Redesigning a nanobody against a bacterial NifU domain protein

The target is a bacterial NIF system FeS cluster assembly NifU N-terminal domain-containing protein: MHDETSARTFAEHSQNFQEMVSRVERYGVLEKPDGYGKRVGDCGDTVELFLSVRGGQLQLVTFKVEGCTNTVACANTVSYLMEGRILSDAWQLTPENVIDFLETLGTDHHHCAELAVGAFYNALADYNRRQLEPWKKPYPQR

The starting nanobody, numbered sequentially rather than by an antibody scheme: QVQLVESGGGLVQAEGSLRLSCLVSGDIGLFVLGGWYRQAPGKQREFVARINDVGNTDYADSVRGRFTISKDNSKKTLYLQMGSLQPEDTAVYYCRLISSRSYWGQGTQVTVSS

This is the structural model for those sequences.
């Protein structure tokens, strides 16, 4: 998937960016997530994040994106940086961390990092809500 | 206040090995990513290796299988073990840290003679 609006060609992007556009191992729905978050951007791009948590640590972070390759790269970066981390640390992730990792994300696409990190925060909040209210049935399509 | 200081560079013969160290001082907050980059004369700085908090690594194709990035949290140090060195590996090597901010070291020269 290519970003037709980018000022750079794929080959001109950093290796980190190229990998996060191409990485497929975390694209997809978790069957029974421990936390789910969705965010829709002003441009219509959508990021969904799915968390698996074990022992207070993020065991798995997967995602789906409806949008451009820049948004895919940002969501992949969230997964890459946060998998295996303690949940309390996960709240400290910022969009700037994602932007810095990717190196060549265009400034006109920094919103994609905000969108991916926002969806991640929503997933963390959903996880916390499920822990405080275990009697409520999870409903991941929201 | 946050400083990254590289060491371990020097002159080595082809097929030799070096271990680069990057000592991190100061309060970095959340560790996000450690990395190594290099810049040869007349070339752009290029990615060499990265490691995330939980130890997942990746490498540039040109060094994969020969270089190993690692970290020691107790010593606040990033490492790059470089093996099977070739003249093409000659460059200034920079460590990088992404945390509350993105930080770079001053660089250490690695020279590989044929």
């Amino acid at each position: 998937m290519h970003d037709e609006t980018s000022a750079r060609t794929f080959a001109e992007h950093s290796q980190n960016f190229q990998e996060m556009v191409s990485r497929v191992e975390r694209y997809g729905v978790l069957e029974k997530p421990d936390g789910y978050g969705k965010r829709v951007g002003d441009c219509g791009d959508t990021v969904e994040l799915f968390l698996s948590v074990r022992g207070g640590q993020l065991q798995l972070v997967t995602f789906k994106v409806e949008g451009c390759t820049n948004t895919v790269a940002c969501a992949n970066t969230v997964s890459y940086l946060m998998e295996g981390r303690i949940l309390s640390d996960a709240w400290q992730l910022t969009p700037e961390n994602v932007i810095d990792f990717l190196e060549t994300l265009g400034t006109d696409h920094h919103h994609c990092a905000e969108l991916a990190v926002g969806a991640f925060y929503n997933a963390l909040a959903d996880y916390n809500r499920r822990q405080l209210e275990p009697w409520k049935k999870p409903y991941p399509q929201r | 206040q946050v400083q990254l200081v590289e060491s371990g560079g020097g002159l080595v013969q082809a097929e030799g090995s070096l271990r680069l160290s990057c000592l991190v001082s100061g309060d970095i907050g959340l560790f996000v990513l450690g990395g190594w980059y290099r810049q040869a004369p007349g070339k752009q700085r290029e990615f060499v290796a990265r490691i995330n908090d939980v130890g997942n690594t990746d490498y540039a194709d040109s060094v994969r299988g020969r270089f190993t990035i690692s970290k020691d949290n107790s010593k606040k140090t990033l490492y790059l073990q470089m093996g099977s060195l070739q003249p093409e590996d000659t460059a200034v090597y920079y460590c990088r840290l992404i945390s509350s901010r993105s930080y770079w070291g001053q660089g250490t020269q690695v020279t590989v003679s044929s």

Structures and binding changes alike are a model's predictions for each variant, not measurements.

Trial 1 makes D58R/R96Y. Binder Asp58 sits near the like-charged target Glu19, while Arg96 in CDR3 forms a salt bridge with target Glu103 and a hydrogen bond to the Asp100 backbone. As a variant of the starting baseline, this is a weaker predicted binder. Arg58 pairs with Glu19 and binder Ser102 gains a hydrogen bond to Asp100, but Tyr96 only grazes the target. Losing Arg96's bonds probably outweighs the gains.

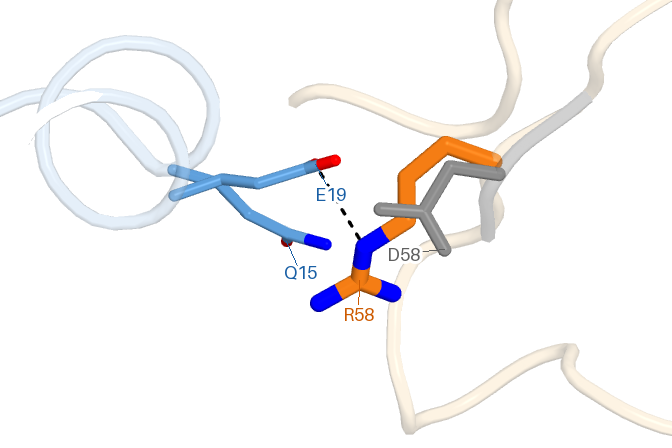
D58R beside target Gln15 and Glu19, with the old side chain gray, the new one orange and target residues blue. Throughout, dashed lines are the polar contacts of just the one model drawn; the text counts only contacts that most of the models share.

Trial 2 makes V32L/N52L. Val32 in CDR1 rests on target Leu81 and Asn97, and Asn52 in CDR2 lies against target Tyr80, hydrogen bonding to its backbone. The variant is predicted to bind better and becomes the baseline. Leu32 touches Asn97, Leu52 covers Tyr80, and binder Ser102 meets target Asp100. Binder positions 52 and 56 lose their hydrogen bonds to Tyr80, so nonpolar contact may matter more there, though neither replacement is tested alone.

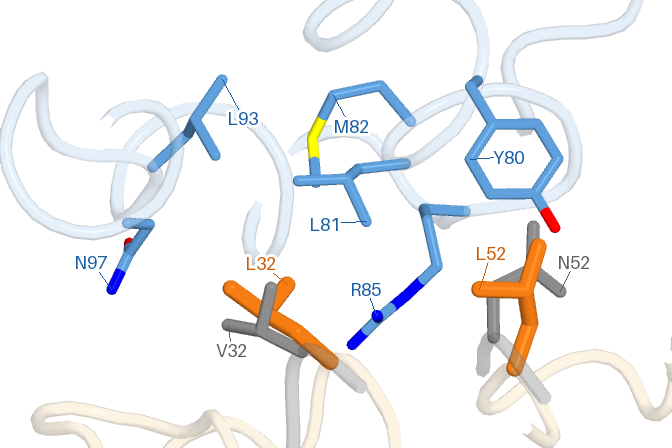
V32L/N52L near target Tyr80, Leu81 and Asn97.

Trial 3 makes L33D/S99P. Binder Leu33 leans on target Phe101, and the backbone of binder Ser99 hydrogen bonds to target Asn97. It would seem that the pair leaves predicted affinity far lower. The model cannot place this variant reliably. Burying a charge against an aromatic ring could be responsible, as could proline's rigidity and missing backbone NH.

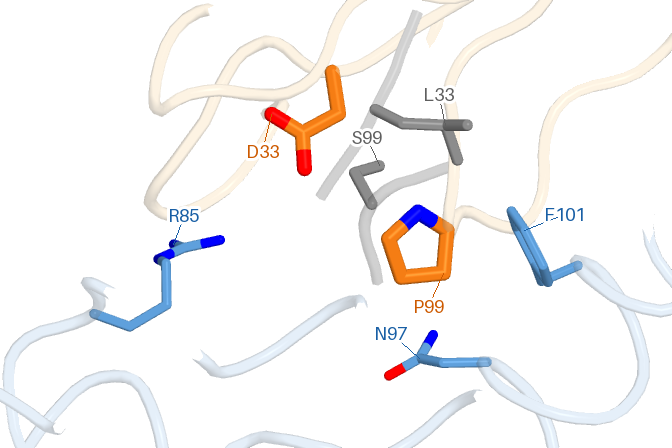
L33D/S99P laid onto the baseline's pose, with target Arg85, Asn97 and Phe101.

Trial 4 makes R96V, replacing the binder arginine that holds target Glu103 and Asp100. When you put it into the binder, predicted affinity falls sharply. No dependable binding arrangement emerges. This single replacement shows that Arg96 matters, presumably for a reach and positive charge that valine lacks.

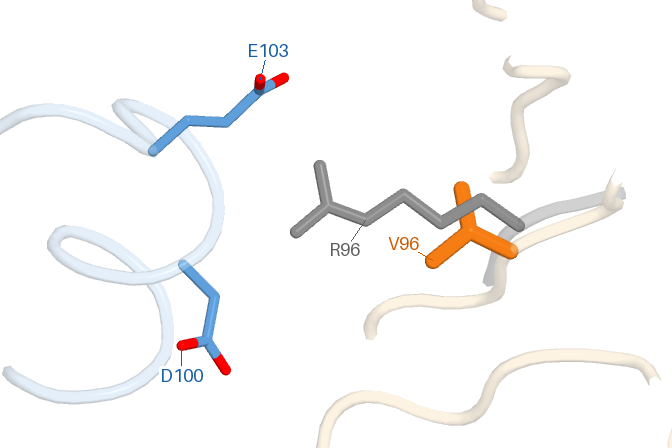
R96V beside target Asp100 and Glu103.

Trial 5 makes D53N/Y59K in CDR2, where Asp53 forms a salt bridge with target Arg85 and Tyr59 brushes target Gln15. Compared with the baseline, this is a much weaker predicted binder. Asn53 still touches Arg85 but cannot pair charges with it, and Lys59 stays marginal. The lost bridge is the likelier cause, although the lysine may contribute.

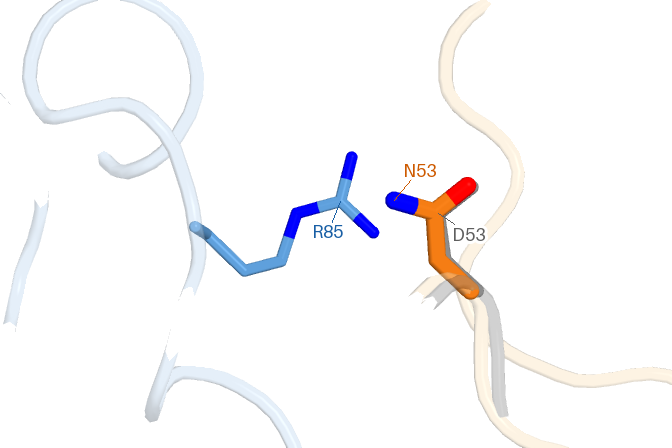
D53N beside target Arg85.

Trial 6 makes I98L in CDR3, where isoleucine lies across target Asp100 and Phe101. The variant is expected to bind about equally, and the baseline stays. Leu98 keeps both contacts, though binder Leu30 slips off target Arg85. The side chain's exact branching appears unimportant here.

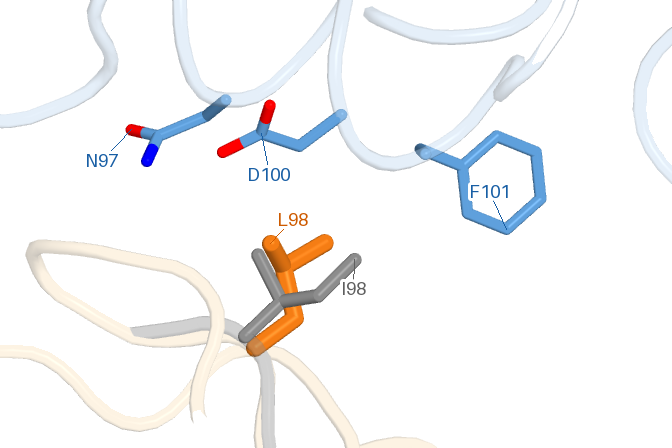
I98L with target Asn97, Asp100 and Phe101.

Trial 7 makes D53T, changing only the binder's salt bridge partner for target Arg85. This would seem to leave predicted affinity lower. Thr53 touches Arg85 and hydrogen bonds to it, yet is neutral, like the earlier asparagine. Together, the two suggest that a polar contact cannot stand in for the negative charge.

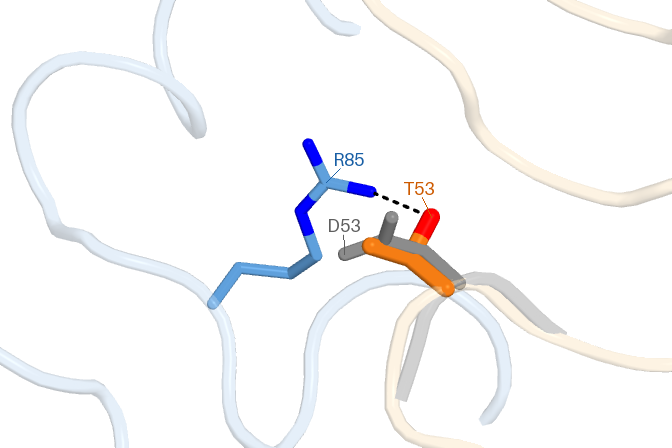
D53T beside target Arg85.

Trial 8 makes L52D/R96S. Binder Leu52 covers target Tyr80, and binder Arg96 bonds to target Asp100 and Glu103. With both replacements in, computed affinity drops steeply. The model finds no convincing placement, so the new contacts are unknown. Removing Arg96 could suffice, given trial 4, which leaves the effect of Asp52 unresolved.

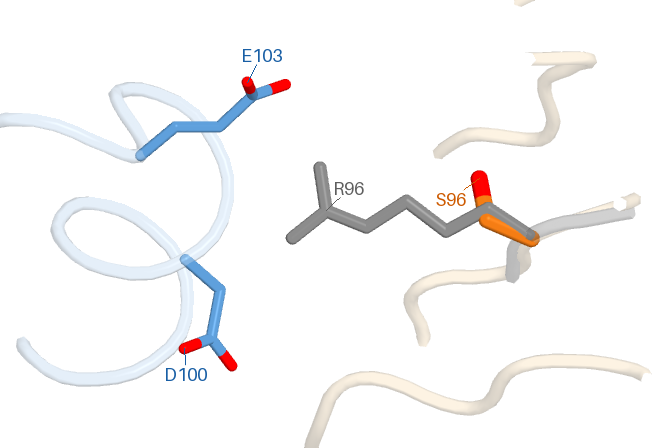
R96S laid onto the baseline's pose, with target Asp100 and Glu103.

Trial 9 makes L30F in CDR1, where leucine touches target Arg85, Asp89 and Gln92. This variant is a stronger predicted binder and becomes the baseline. Phe30 keeps those neighbors and reaches target Leu93. Binder Leu32 now meets target Leu81 and Leu93, and binder Val54 meets Arg85. The larger ring probably fills the site better and helps its neighbors settle.

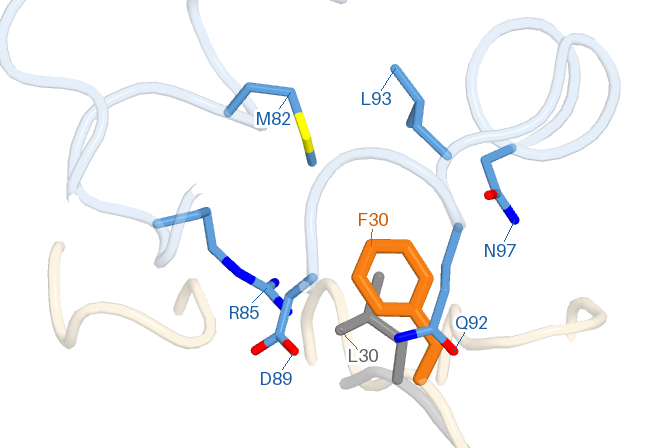
L30F among target Arg85, Asp89, Gln92 and Leu93.

Trial 10 makes F30N/L33F, changing that ring beside target Leu93 and the binder leucine on target Phe101. The variant is predicted to bind worse. Asn30 hydrogen bonds to target Arg85 and the Asp89 backbone, and Phe33 stays on Phe101, but the contacts gained in trial 9 disappear. The polar bonds apparently fail to repay the lost packing, though Phe33 may share the blame.

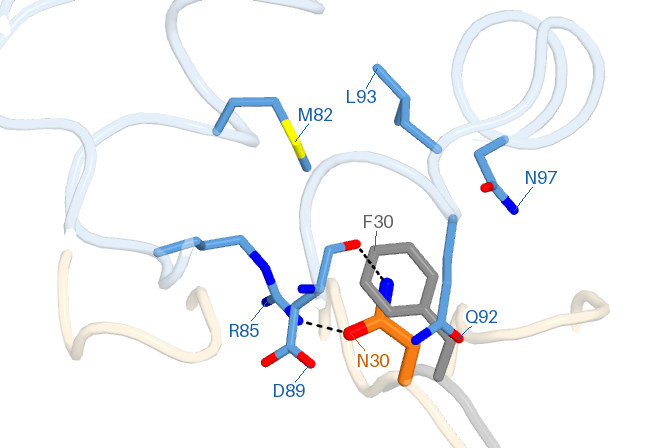
F30N among target Arg85, Asp89, Gln92 and Leu93.

Trial 11 makes Y59R/R101Y. Binder Tyr59 skims target Gln15, and binder Arg101 lightly touches target Glu96 and Asp100. It would seem that modelled affinity stays where it was, and neither replacement is kept. Arg59 remains at the fringe and Tyr101 finds no lasting partner, so both positions probably contribute little.

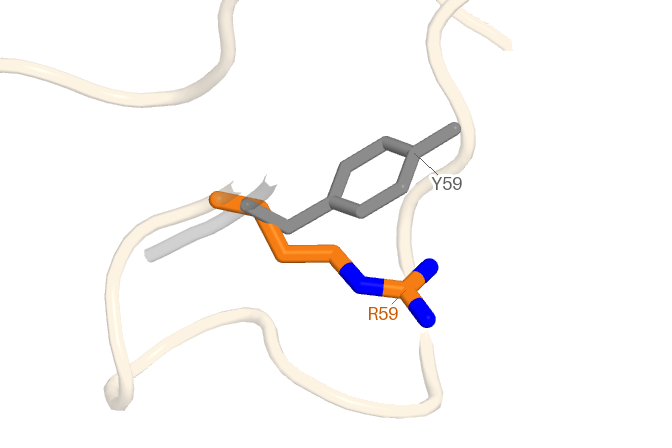
Y59R, with no target residue near enough to draw.

Trial 12 makes D58T/R101S. Binder Asp58 still faces the negative target Glu19, while binder Arg101 grazes target Glu96 and Asp100. When you put these in, predicted affinity rises, and both join the baseline. Thr58 hydrogen bonds to target Tyr80, binder Phe30 gains target Met82, and Ser101 makes no consistent contact. Trading repulsion for a hydrogen bond is a plausible reason, but the two replacements are not separated.

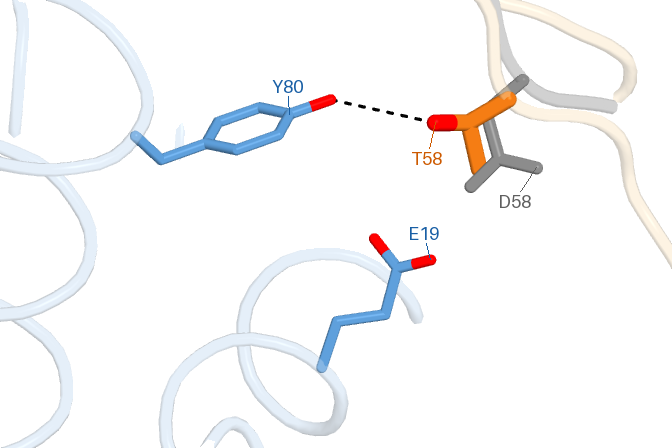
D58T with target Glu19 and Tyr80.

Trial 13 makes V54Q in CDR2, where valine rests on the target loop at Gly84 and Arg85. The variant is predicted to be as effective a binder as the baseline, and is not kept. Gln54 retains those contacts and hydrogen bonds to the backbone of target Leu81 and Glu83. The cost of ordering a flexible side chain and stripping its water may cancel that gain.

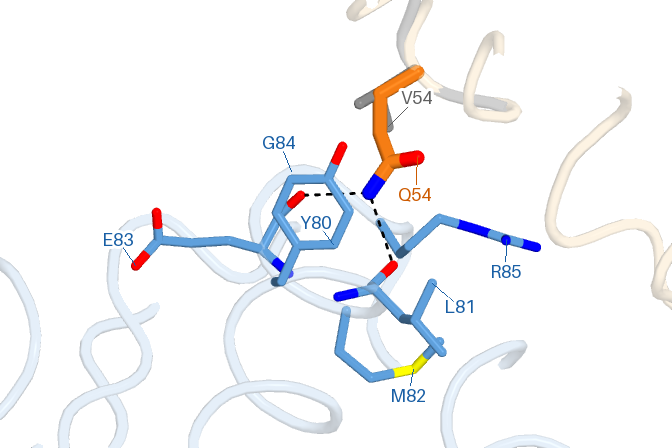
V54Q near target Leu81, Glu83, Gly84 and Arg85.

Trial 14 makes L32I/I98W. Binder Leu32 touches target Leu81, Leu93 and Asn97, and binder Ile98 touches target Asp100 and Phe101. The variant is expected to bind about equally, so the baseline stands. Ile32 loses Leu93, while Trp98 keeps both partners and hydrogen bonds to the Asp100 backbone. The effects may offset each other or both be small.

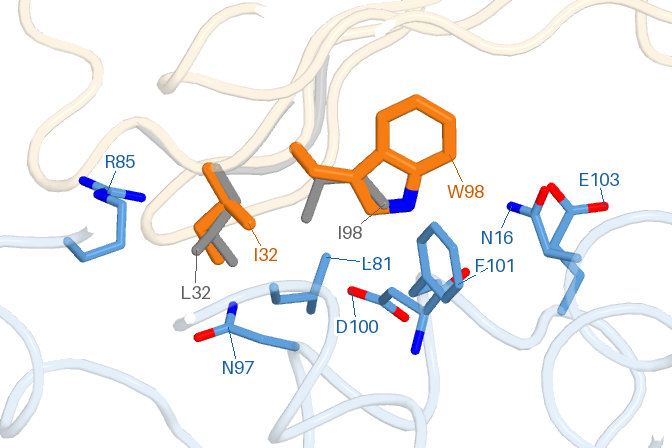
L32I/I98W with target Leu81, Asn97, Asp100 and Phe101.

Trial 15 makes S102W in CDR3, where serine sits against target Asp100. This appears to leave predicted affinity much lower. Trp102 also touches Asp100, so the contacts do not explain the drop. The bulky ring may be hard to accommodate.

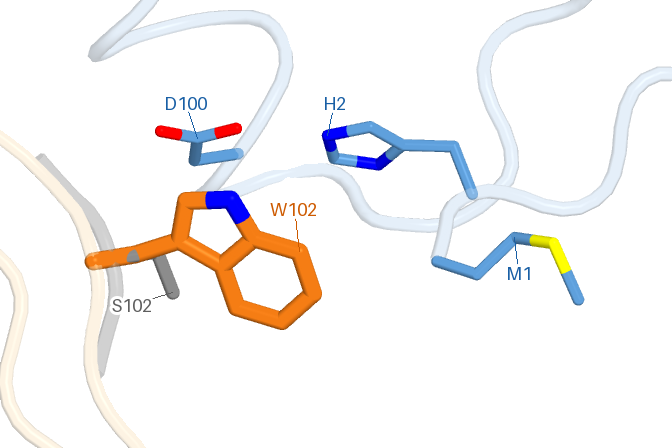
S102W near target Met1, His2 and Asp100.

Trial 16 makes F30R/L33H. Binder Phe30 nestles among target Met82, Arg85, Asp89, Gln92 and Leu93, and binder Leu33 meets target Phe101. When you introduce the pair, computed affinity falls a long way. Arg30 forms a salt bridge with Asp89 but sits near the positive Arg85. His33 stays on Phe101 and binder Ile98 gains target Asn97, while binder Leu32 loses target Leu81 and Leu93. Repulsion and poorer nonpolar packing are likely causes, and either replacement could contribute.

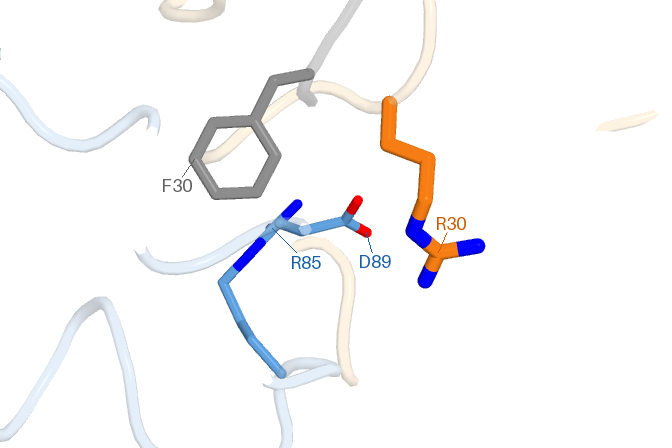
F30R with target Arg85 and Asp89, the old binder laid onto the new pose.

Trial 17 makes L32V/V54I. Binder Leu32 contacts target Leu81, Leu93 and Asn97, and binder Val54 contacts target Gly84 and Arg85. The variant is an equally effective binder in the prediction, and is not kept. Val32 gives up Leu93, and Ile54 keeps both loop contacts, suggesting some tolerance for size at these positions.

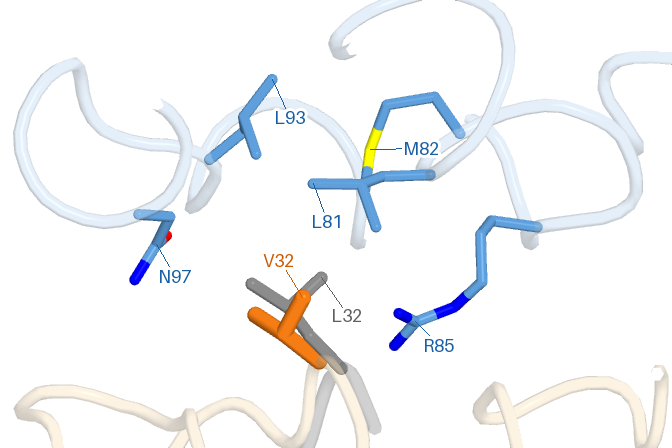
L32V near target Leu81, Leu93 and Asn97.

The best design carries L30F/V32L/N52L/D58T/R101S, has a confidently modelled interface, and is predicted to bind far better than the start: QVQLVESGGGLVQAEGSLRLSCLVSGDIGFFLLGGWYRQAPGKQREFVARILDVGNTTYADSVRGRFTISKDNSKKTLYLQMGSLQPEDTAVYYCRLISSSSYWGQGTQVTVSS

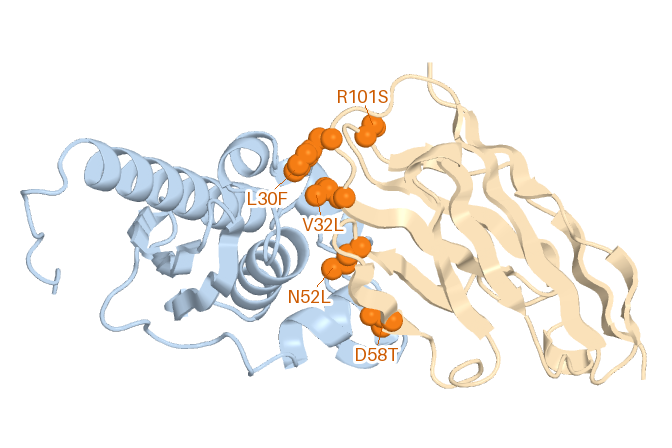
The final complex, with the target pale blue, the binder pale orange and side chains that differ from the start as orange spheres.

Against this target, the predictions favor keeping two charge pairs: binder Arg96 with target Glu103, and binder Asp53 with target Arg85. They also favor nonpolar packing, with an aromatic ring at binder position 30 reaching target Met82 and Leu93, and leucines at 32, 33 and 52 facing target Leu81, Phe101 and Tyr80 respectively. Neutral threonine appears to suit binder position 58, although the evidence for it and those leucines comes from paired replacements. Binder Tyr37 and Arg50, never varied, add polar bonds to target Glu103 and to Asn16, Glu19 and Tyr80.

Binder positions 32, 54 and 98 accept some variety, and 101 seems peripheral. The predictions disfavor breaking either charge pair or placing tryptophan at binder position 102. Less certainly, they also count against polar or charged side chains at 30 and 33, and proline at 99. An extra hydrogen bond alone does not assure better predicted binding.